The target is a THUMP-like domain-containing protein from Nocardioidaceae.

Target sequence: MPAGVEAEWVSDGGEVKEAALWSGRTATTRRRATVIGSGGLATITDEEDPGLDAVGVGPVGGFLYEPDGAVVRAGLVTAVAAGVEGRLVDAKIAYVTSDRPFRSPFARGYRVVEELPYREKPLKAALRERGVGRLTIKKRGVDVTPEVLRKRLELRGDAEATLVLTRVGGHGSAFLVAPF

Starting binder: DDDDDDLDFRLRIFLDGGREVRLRVKDGEVEVEFSDDGDDDAEVEVEEDWPLIEELLEAFLEFERKIEERYR

Predicted complex (target, then binder):
């Protein structure tokens, strides 16, 4: 952003509804994301962002975080990572992971239940073995169409599950997760 | 959630003197939004400020492109 411009991205209920720019006289440039949820309004700014070099990239730990869309658009994923004492799963993917659980108004948090095979046939077998019938698929950094994959998995069970598909260390990876 | 939403995205630009421009950005197209009340005063001020508005809009869209290129 140019000097003297402040930008804000605003989400409500998990969807970015608008952005705002303020043209100021100061040289300070600030970016912020405001997330509106059931608990009220929360704001995070670039003043809280130590950057990628500080938070780093590393292995997927026990917890995974999906940053809010306003956070991603504001370029503040690493600020959220710092707030949960975490790291990115990949330098170019907006998923955060940590070894300890932290609640954040700026991200949906998940406990990692287990890693599953990424390839479709073994993945299908693993999900069927666990009785999964209703599957929520979240993805970043992979060329997967969730609705197409869900149909091809032909799941029959009674259990609900959430699957996260992403890249870790350059390789497609699949994680069974549970909201916390 | 696996939603990839193409919905209307509104951009508000606040200028000195309390002036405000409202823009609608959809699929790379930008439109100035007018008041439903038919008041044209904002249009006159927008035209006088358009070089600055265009500069801010271009900077905003460039930032948006950089973020999209950064994250997959």
């Amino acid at each position: 952003m140019p000097a003297g411009v402040e930008a804000e991205w605003v989400s409500d209920g998990g969807e970015v509804k608008e952005a705002a720019l303020w043209s100021g006289r100061t040289a300070t440039t600030r970016r912020r994301a405001t997330v509106i949820g059931s608990g009220g309004l929360a704001t995070i700014t670039d003043e809280e962002d130590p950057g990628l070099d500080a938070v780093g990239v590393g292995p997927v730990g026990g917890f995974l975080y999906e940053p809010d869309g306003a956070v991603v658009r504001a370029g503040l994923v690493t600020a959220v990572a710092a707030g949960v004492e975490g790291r990115l799963v990949d330098a170019k993917i907006a998923y955060v992971t940590s070894d300890r659980p932290f609640r954040s108004p700026f991200a949906r948090g998940y406990r990692v239940v287990e890693e599953l095979p990424y390839r479709e046939k073994p993945l299908k077998a693993a999900l069927r073995e666990r009785g999964v019938g209703r599957l929520t698929i979240k993805k970043r950094g992979v060329d997967v169409t969730p609705e197409v994959l869900r149909k091809r998995l032909e799941l029959r069970g009674d259990a609900e599950a959430t699957l996260v598909l992403t890249r870790v260390g350059g390789h497609g990876s699949a994680f069974l997760v549970a909201p916390f | 959630d696996d939603d990839d939403d193409d919905l209307d995205f509104r951009l508000r630009i606040f200028l000195d003197g309390g002036r405000e421009v409202r823009l609608r950005v959809k699929d790379g197209e930008v439109e100035v939004e007018f008041s439903d009340d038919g008041d044209d005063d904002a249009e006159v001020e927008v035209e006088e400020d358009w070089p600055l508005i265009e500069e801010l809009l271009e900077a905003f869209l460039e930032f948006e492109r950089k973020i999209e290129e950064r994250y997959r």

All structures and binding outcomes here are computed predictions, and none comes from an experiment.

## Mutant 1: D1S+R12E+I67V

In the starting binder, the first baseline, R12 forms a salt bridge with target E18, I67 touches target V72, and D1 makes no lasting contact. With these substitutions, binding is predicted to be roughly preserved, and the baseline stays. E12 loses the bridge but keeps its backbone hydrogen bonds to target A19 and L21, suggesting that strand pairing matters more than charge here.

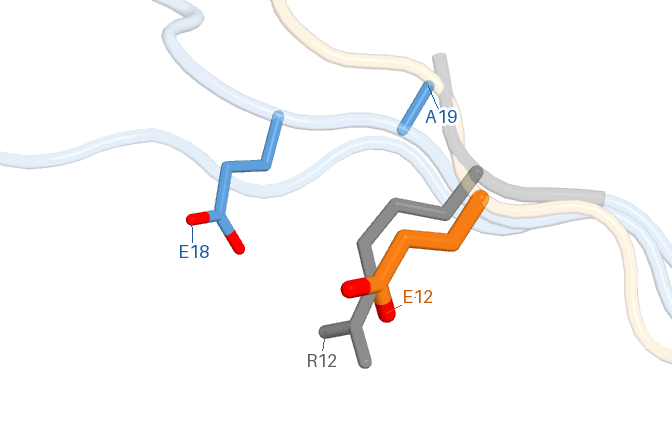
R12E beside target E18 and A19, with the old side chain gray, the new one orange and target residues blue. Each close-up shows one of several predicted models, with close polar atoms joined by dashes; the text counts only contacts that most of the models share.

## Mutant 2: F60A+I67L+R72M

Binder F60 rests against target W9, A19 and L21, I67 meets V72, and R72 makes backbone bonds to K92 and G141. Against the baseline, predicted binding is far weaker. No reliable complex emerges. Removing the large F60 ring plausibly leaves a hydrophobic cavity, though the other substitutions may contribute.

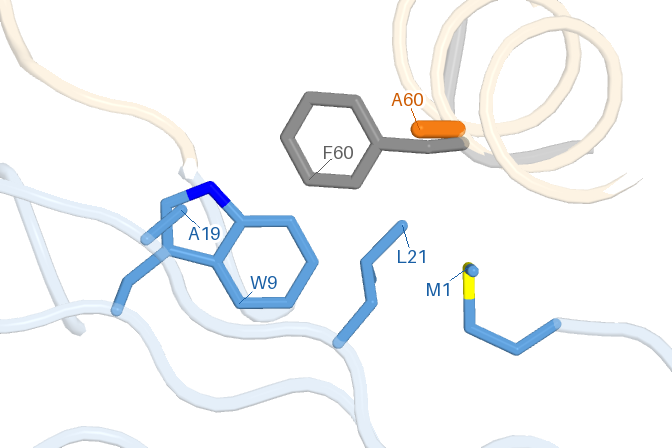
F60A with target M1, W9, A19 and L21.

## Mutant 3: L11Q+R12G+L52Q

Binder L11 contacts target A19 and L21, R12 pairs with their backbone, and L52 grazes S23. The modelled hold becomes much looser. Q11 and G12 merely brush target L21. A polar residue on a hydrophobic surface, next to a flexible glycine, probably undermines the strand pairing.

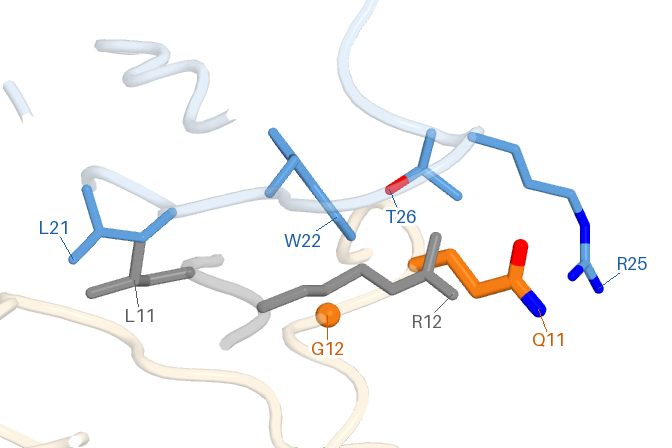
R12G+L11Q, with the old binder overlaid on the new pose, near target L21, W22, R25 and T26.

## Mutant 4: F9L+R12F+F63Y

Binder F9 touches target V16, E18 and A19, R12 bridges to E18, and F63 lies against M1, W9, R31 and A74. The mutant is predicted to bind better and becomes the baseline.

Y63 hydrogen-bonds to the backbone of target R73, A74 and G75, F12 covers E18 and A20, and L9 trades V16 for K17. The tyrosine hydroxyl may help by satisfying backbone groups that phenylalanine cannot, but its effect is not isolated.

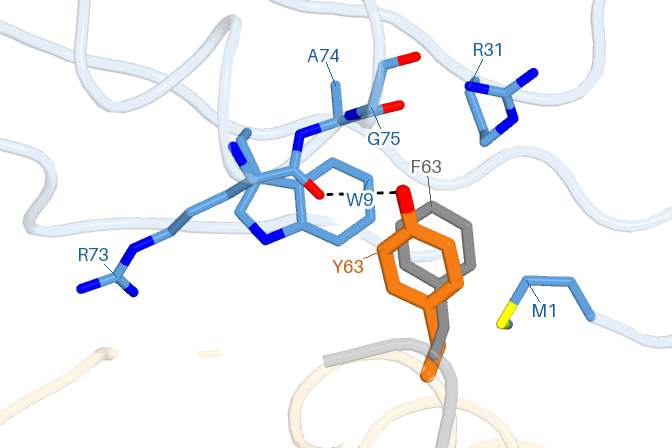
F63Y among target M1, W9, R31, R73, A74 and G75.

## Mutant 5: D8F+E55R+E64K

Binder E64 hydrogen-bonds to target W9 and bridges to R73, while D8 and E55 skim K17 and P2, respectively. The prediction is a regression from the baseline. K64 still touches target W9 but loses both polar interactions, and F8 and R55 find no stable partner. Lysine probably fits poorly between an indole donor and an arginine.

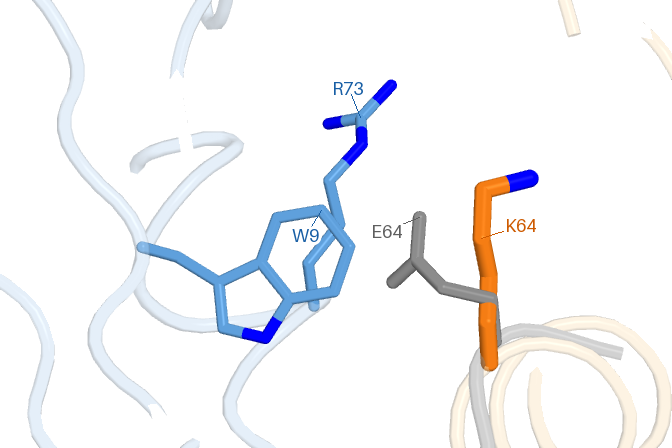
E64K beside target W9 and R73.

## Mutant 6: R10E+F14Y+A59E

Binder R10 pairs with the backbone of target K17 and A19, F14 covers A20 and W22, and A59 meets M1 and P2. Incorporating these substitutions is expected to reduce affinity. Y14 keeps the old contacts, but E10 sits near target E18, and E59 loses M1. Repulsion between the glutamates is one plausible cause.

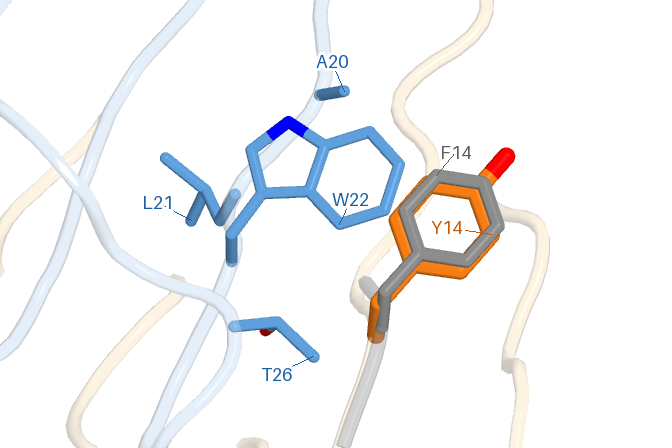
F14Y with target A20, L21, W22 and T26.

## Mutant 7: L9F+I13V+L15F

Along the binder strand, L9 contacts target K17, E18 and A19, I13 meets L21, and L15 grazes S23. With these changes, modelled engagement is impaired. F9 retains only target K17, V13 still reaches L21, and F15 remains peripheral. Poorer packing along the strand may account for the loss.

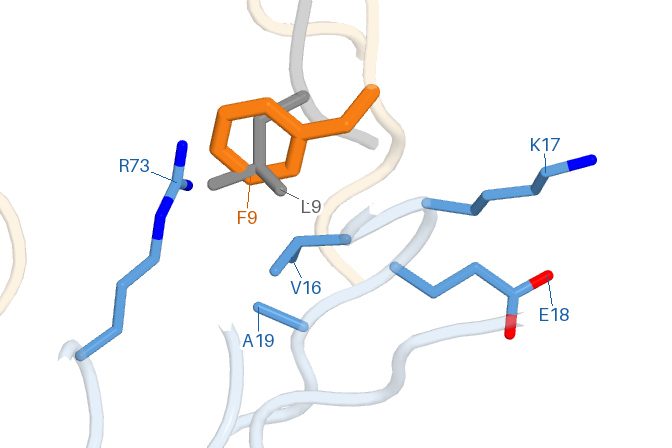
L9F near target V16, K17, E18, A19 and R73.

## Mutant 8: D16E+E64L+Y71L

Binder D16 bonds to the backbone of target R25, E64 engages W9 and R73, and Y71 nestles among V72, V77, K92, I93 and A94. Computed binding is far weaker than the baseline's. L71 reaches only target V72, while E16 and L64 lose their predecessors' polar bonds. Leucine seems too small to replace the ring, although all three changes could matter.

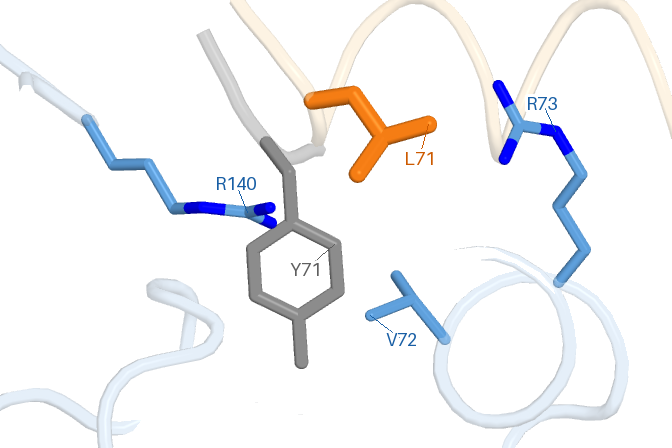
Y71L, with the old binder overlaid on the new pose, near target V72, R73 and R140.

## Mutant 9: R10T+V44A+R72Q

Binder R10 makes backbone bonds to target K17 and A19, and R72 to G141, while V44 has no lasting contact. The predicted hold is tighter, and this mutant becomes the baseline.

T10 preserves the pairing, and Q72 bonds to target R167 and the K92 backbone. Threonine favors strands, and removing arginines may ease repulsion from nearby basic target residues. The gain comes although binder E64 loses its salt bridge and L9 some packing.

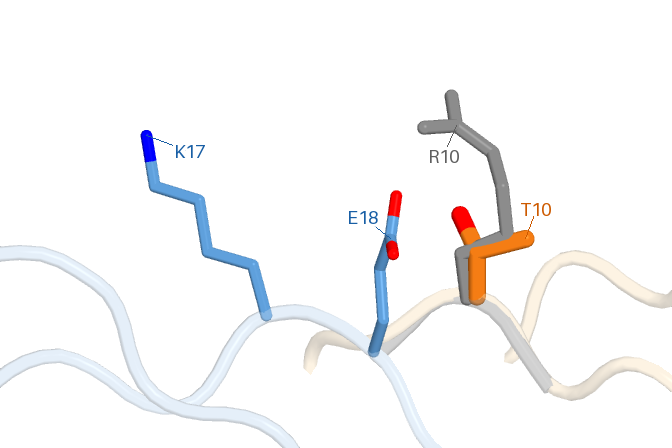
R10T beside target K17 and E18.

## Mutant 10: L9E+D16Y+Y71F

Binder L9 now touches target K17, D16 bonds to R25, and Y71 lies against V77, K92, I93 and A94. This is predicted to be a much worse binder. Without a dependable model of the complex, contacts cannot tell whether the new charge, the added bulk or the missing hydroxyl is responsible.

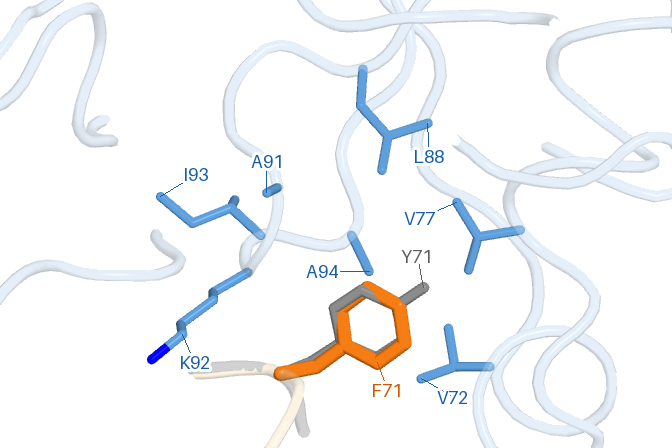
Y71F with target V77, K92, I93, A94 and their neighbors.

## Mutant 11: L11W+L56F+E64D

Binder L11 sits on target A19, A20 and L21, L56 meets V5, and E64 bonds to W9. The computed result is a large step back from the baseline. The binder cannot be placed with confidence. Larger rings may overcrowd the sites that the leucines fill.

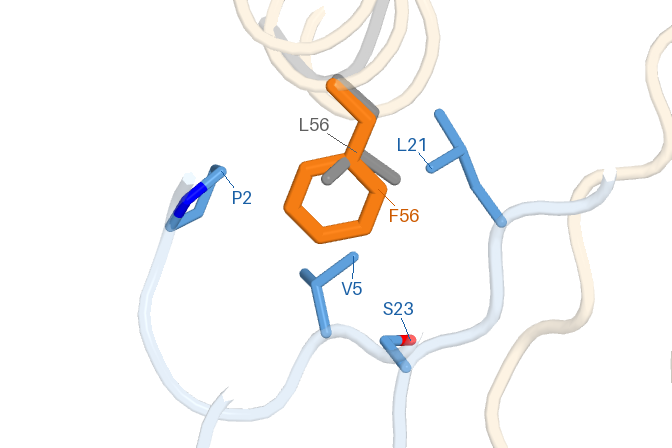
L56F near target P2, V5, L21 and S23.

## Mutant 12: F14I+I67N+R70M

Binder F14 covers target A20 and W22, I67 touches R73, and R70 bonds to the A91 backbone. These substitutions are expected to leave affinity about the same, so the baseline stands. I14 loses target A20 and M70 loses the A91 bond, but N67 hydrogen-bonds to the V72 and R73 backbone. Gains and losses may cancel.

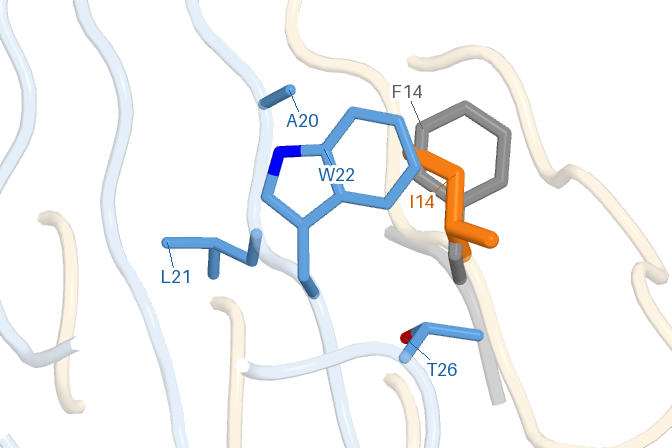
F14I with target A20, L21, W22 and T26.

## Mutant 13: L9A+L11G+L15A

Binder L9 contacts target K17, L11 spans A19 to L21, and L15 brushes S23. If the binder takes these substitutions, its predicted engagement is severely impaired. A15 now pairs with target L21 and S23, as F14 does in the baseline, and T10 loses its backbone bonds. Stripped of these leucines, the strand appears to slip out of register.

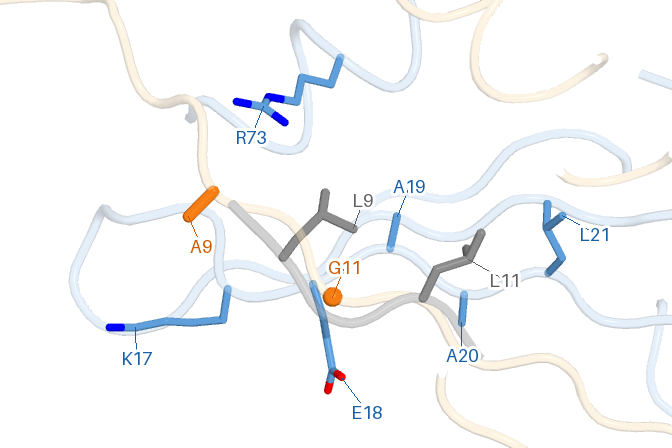
L11G+L9A beside target K17 through L21 and R73.

## Mutant 14: L9F+Y71M+Q72S

Binder L9 meets target K17, Y71 contacts V77 and K92 through A94, and Q72 bonds to K92 and R167. Relative to the baseline, modelled binding is far weaker. M71 keeps the same partners, F9 moves onto target E18 and A19, and S72 gains a backbone bond to A94 but loses R167. These contacts hardly explain so large a drop, though methionine may fill the site less well than a flat ring.

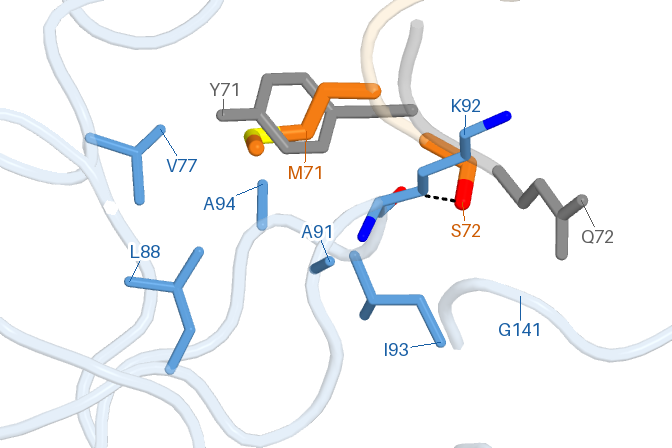
Y71M+Q72S near target V77, K92, I93, A94 and G141.

## Mutant 15: F12L+L56G+E64D

Binder F12 covers target E18 and A20, L56 touches V5, and E64 bonds to W9. The predicted hold is looser. L12 loses target E18, G56 loses V5, and D64 exchanges the W9 bond for a salt bridge with R73. Smaller side chains probably bury less surface, and glycine may destabilize the binder helix.

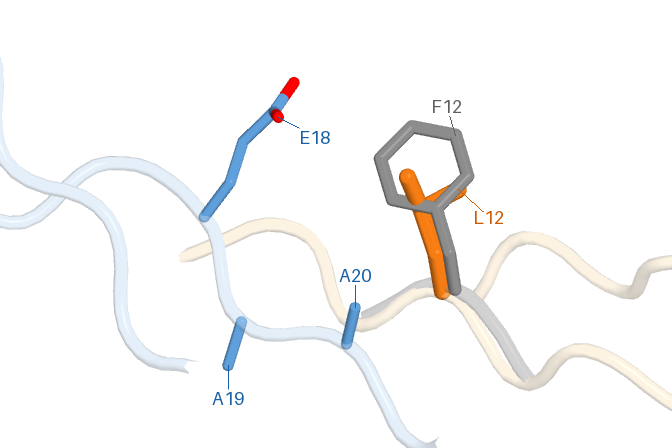
F12L beside target E18, A19 and A20.

## What the target favors

The best design by prediction is mutant 9, which carries F9L+R10T+R12F+V44A+F63Y+R72Q relative to the start.

Final binder: DDDDDDLDLTLFIFLDGGREVRLRVKDGEVEVEFSDDGDDDAEAEVEEDWPLIEELLEAFLEYERKIEERYQ

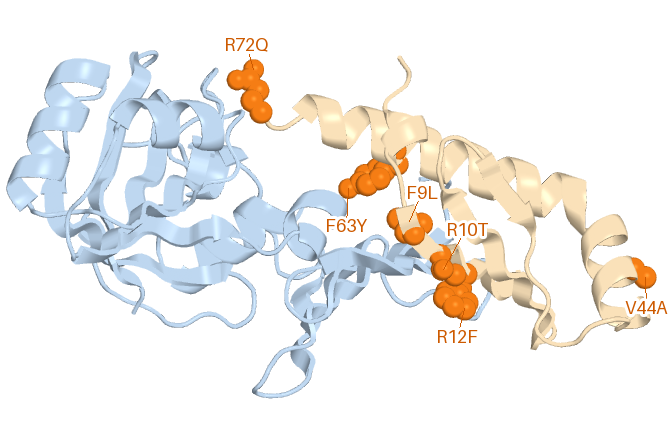
The final complex, with the target pale blue, the binder pale orange and side chains that differ from the start as orange spheres.

The predictions favor a binder strand whose positions 10, 12 and 14 pair with the target backbone from K17 to S23. They favor threonine at 10, leucine at 11 against target A19 to L21, and hydrophobic side chains at 12 to 14.

On the binder helix, the preferred set is leucine at 56 against target V5, phenylalanine at 60 against W9 and L21, tyrosine at 63 for the R73 to G75 backbone, and glutamate at 64 for W9. Position 67 appears tolerant. At the binder's end, the models favor tyrosine at 71 against target V77 and K92 to A94, and glutamine at 72 reaching R167.

Because the substitutions come in groups, each preference is an inference. Taken together, the predictions argue against glycine in the pairing strand, much larger or smaller residues at 11 and 56, positive charge at 64, and replacing F60 or Y71.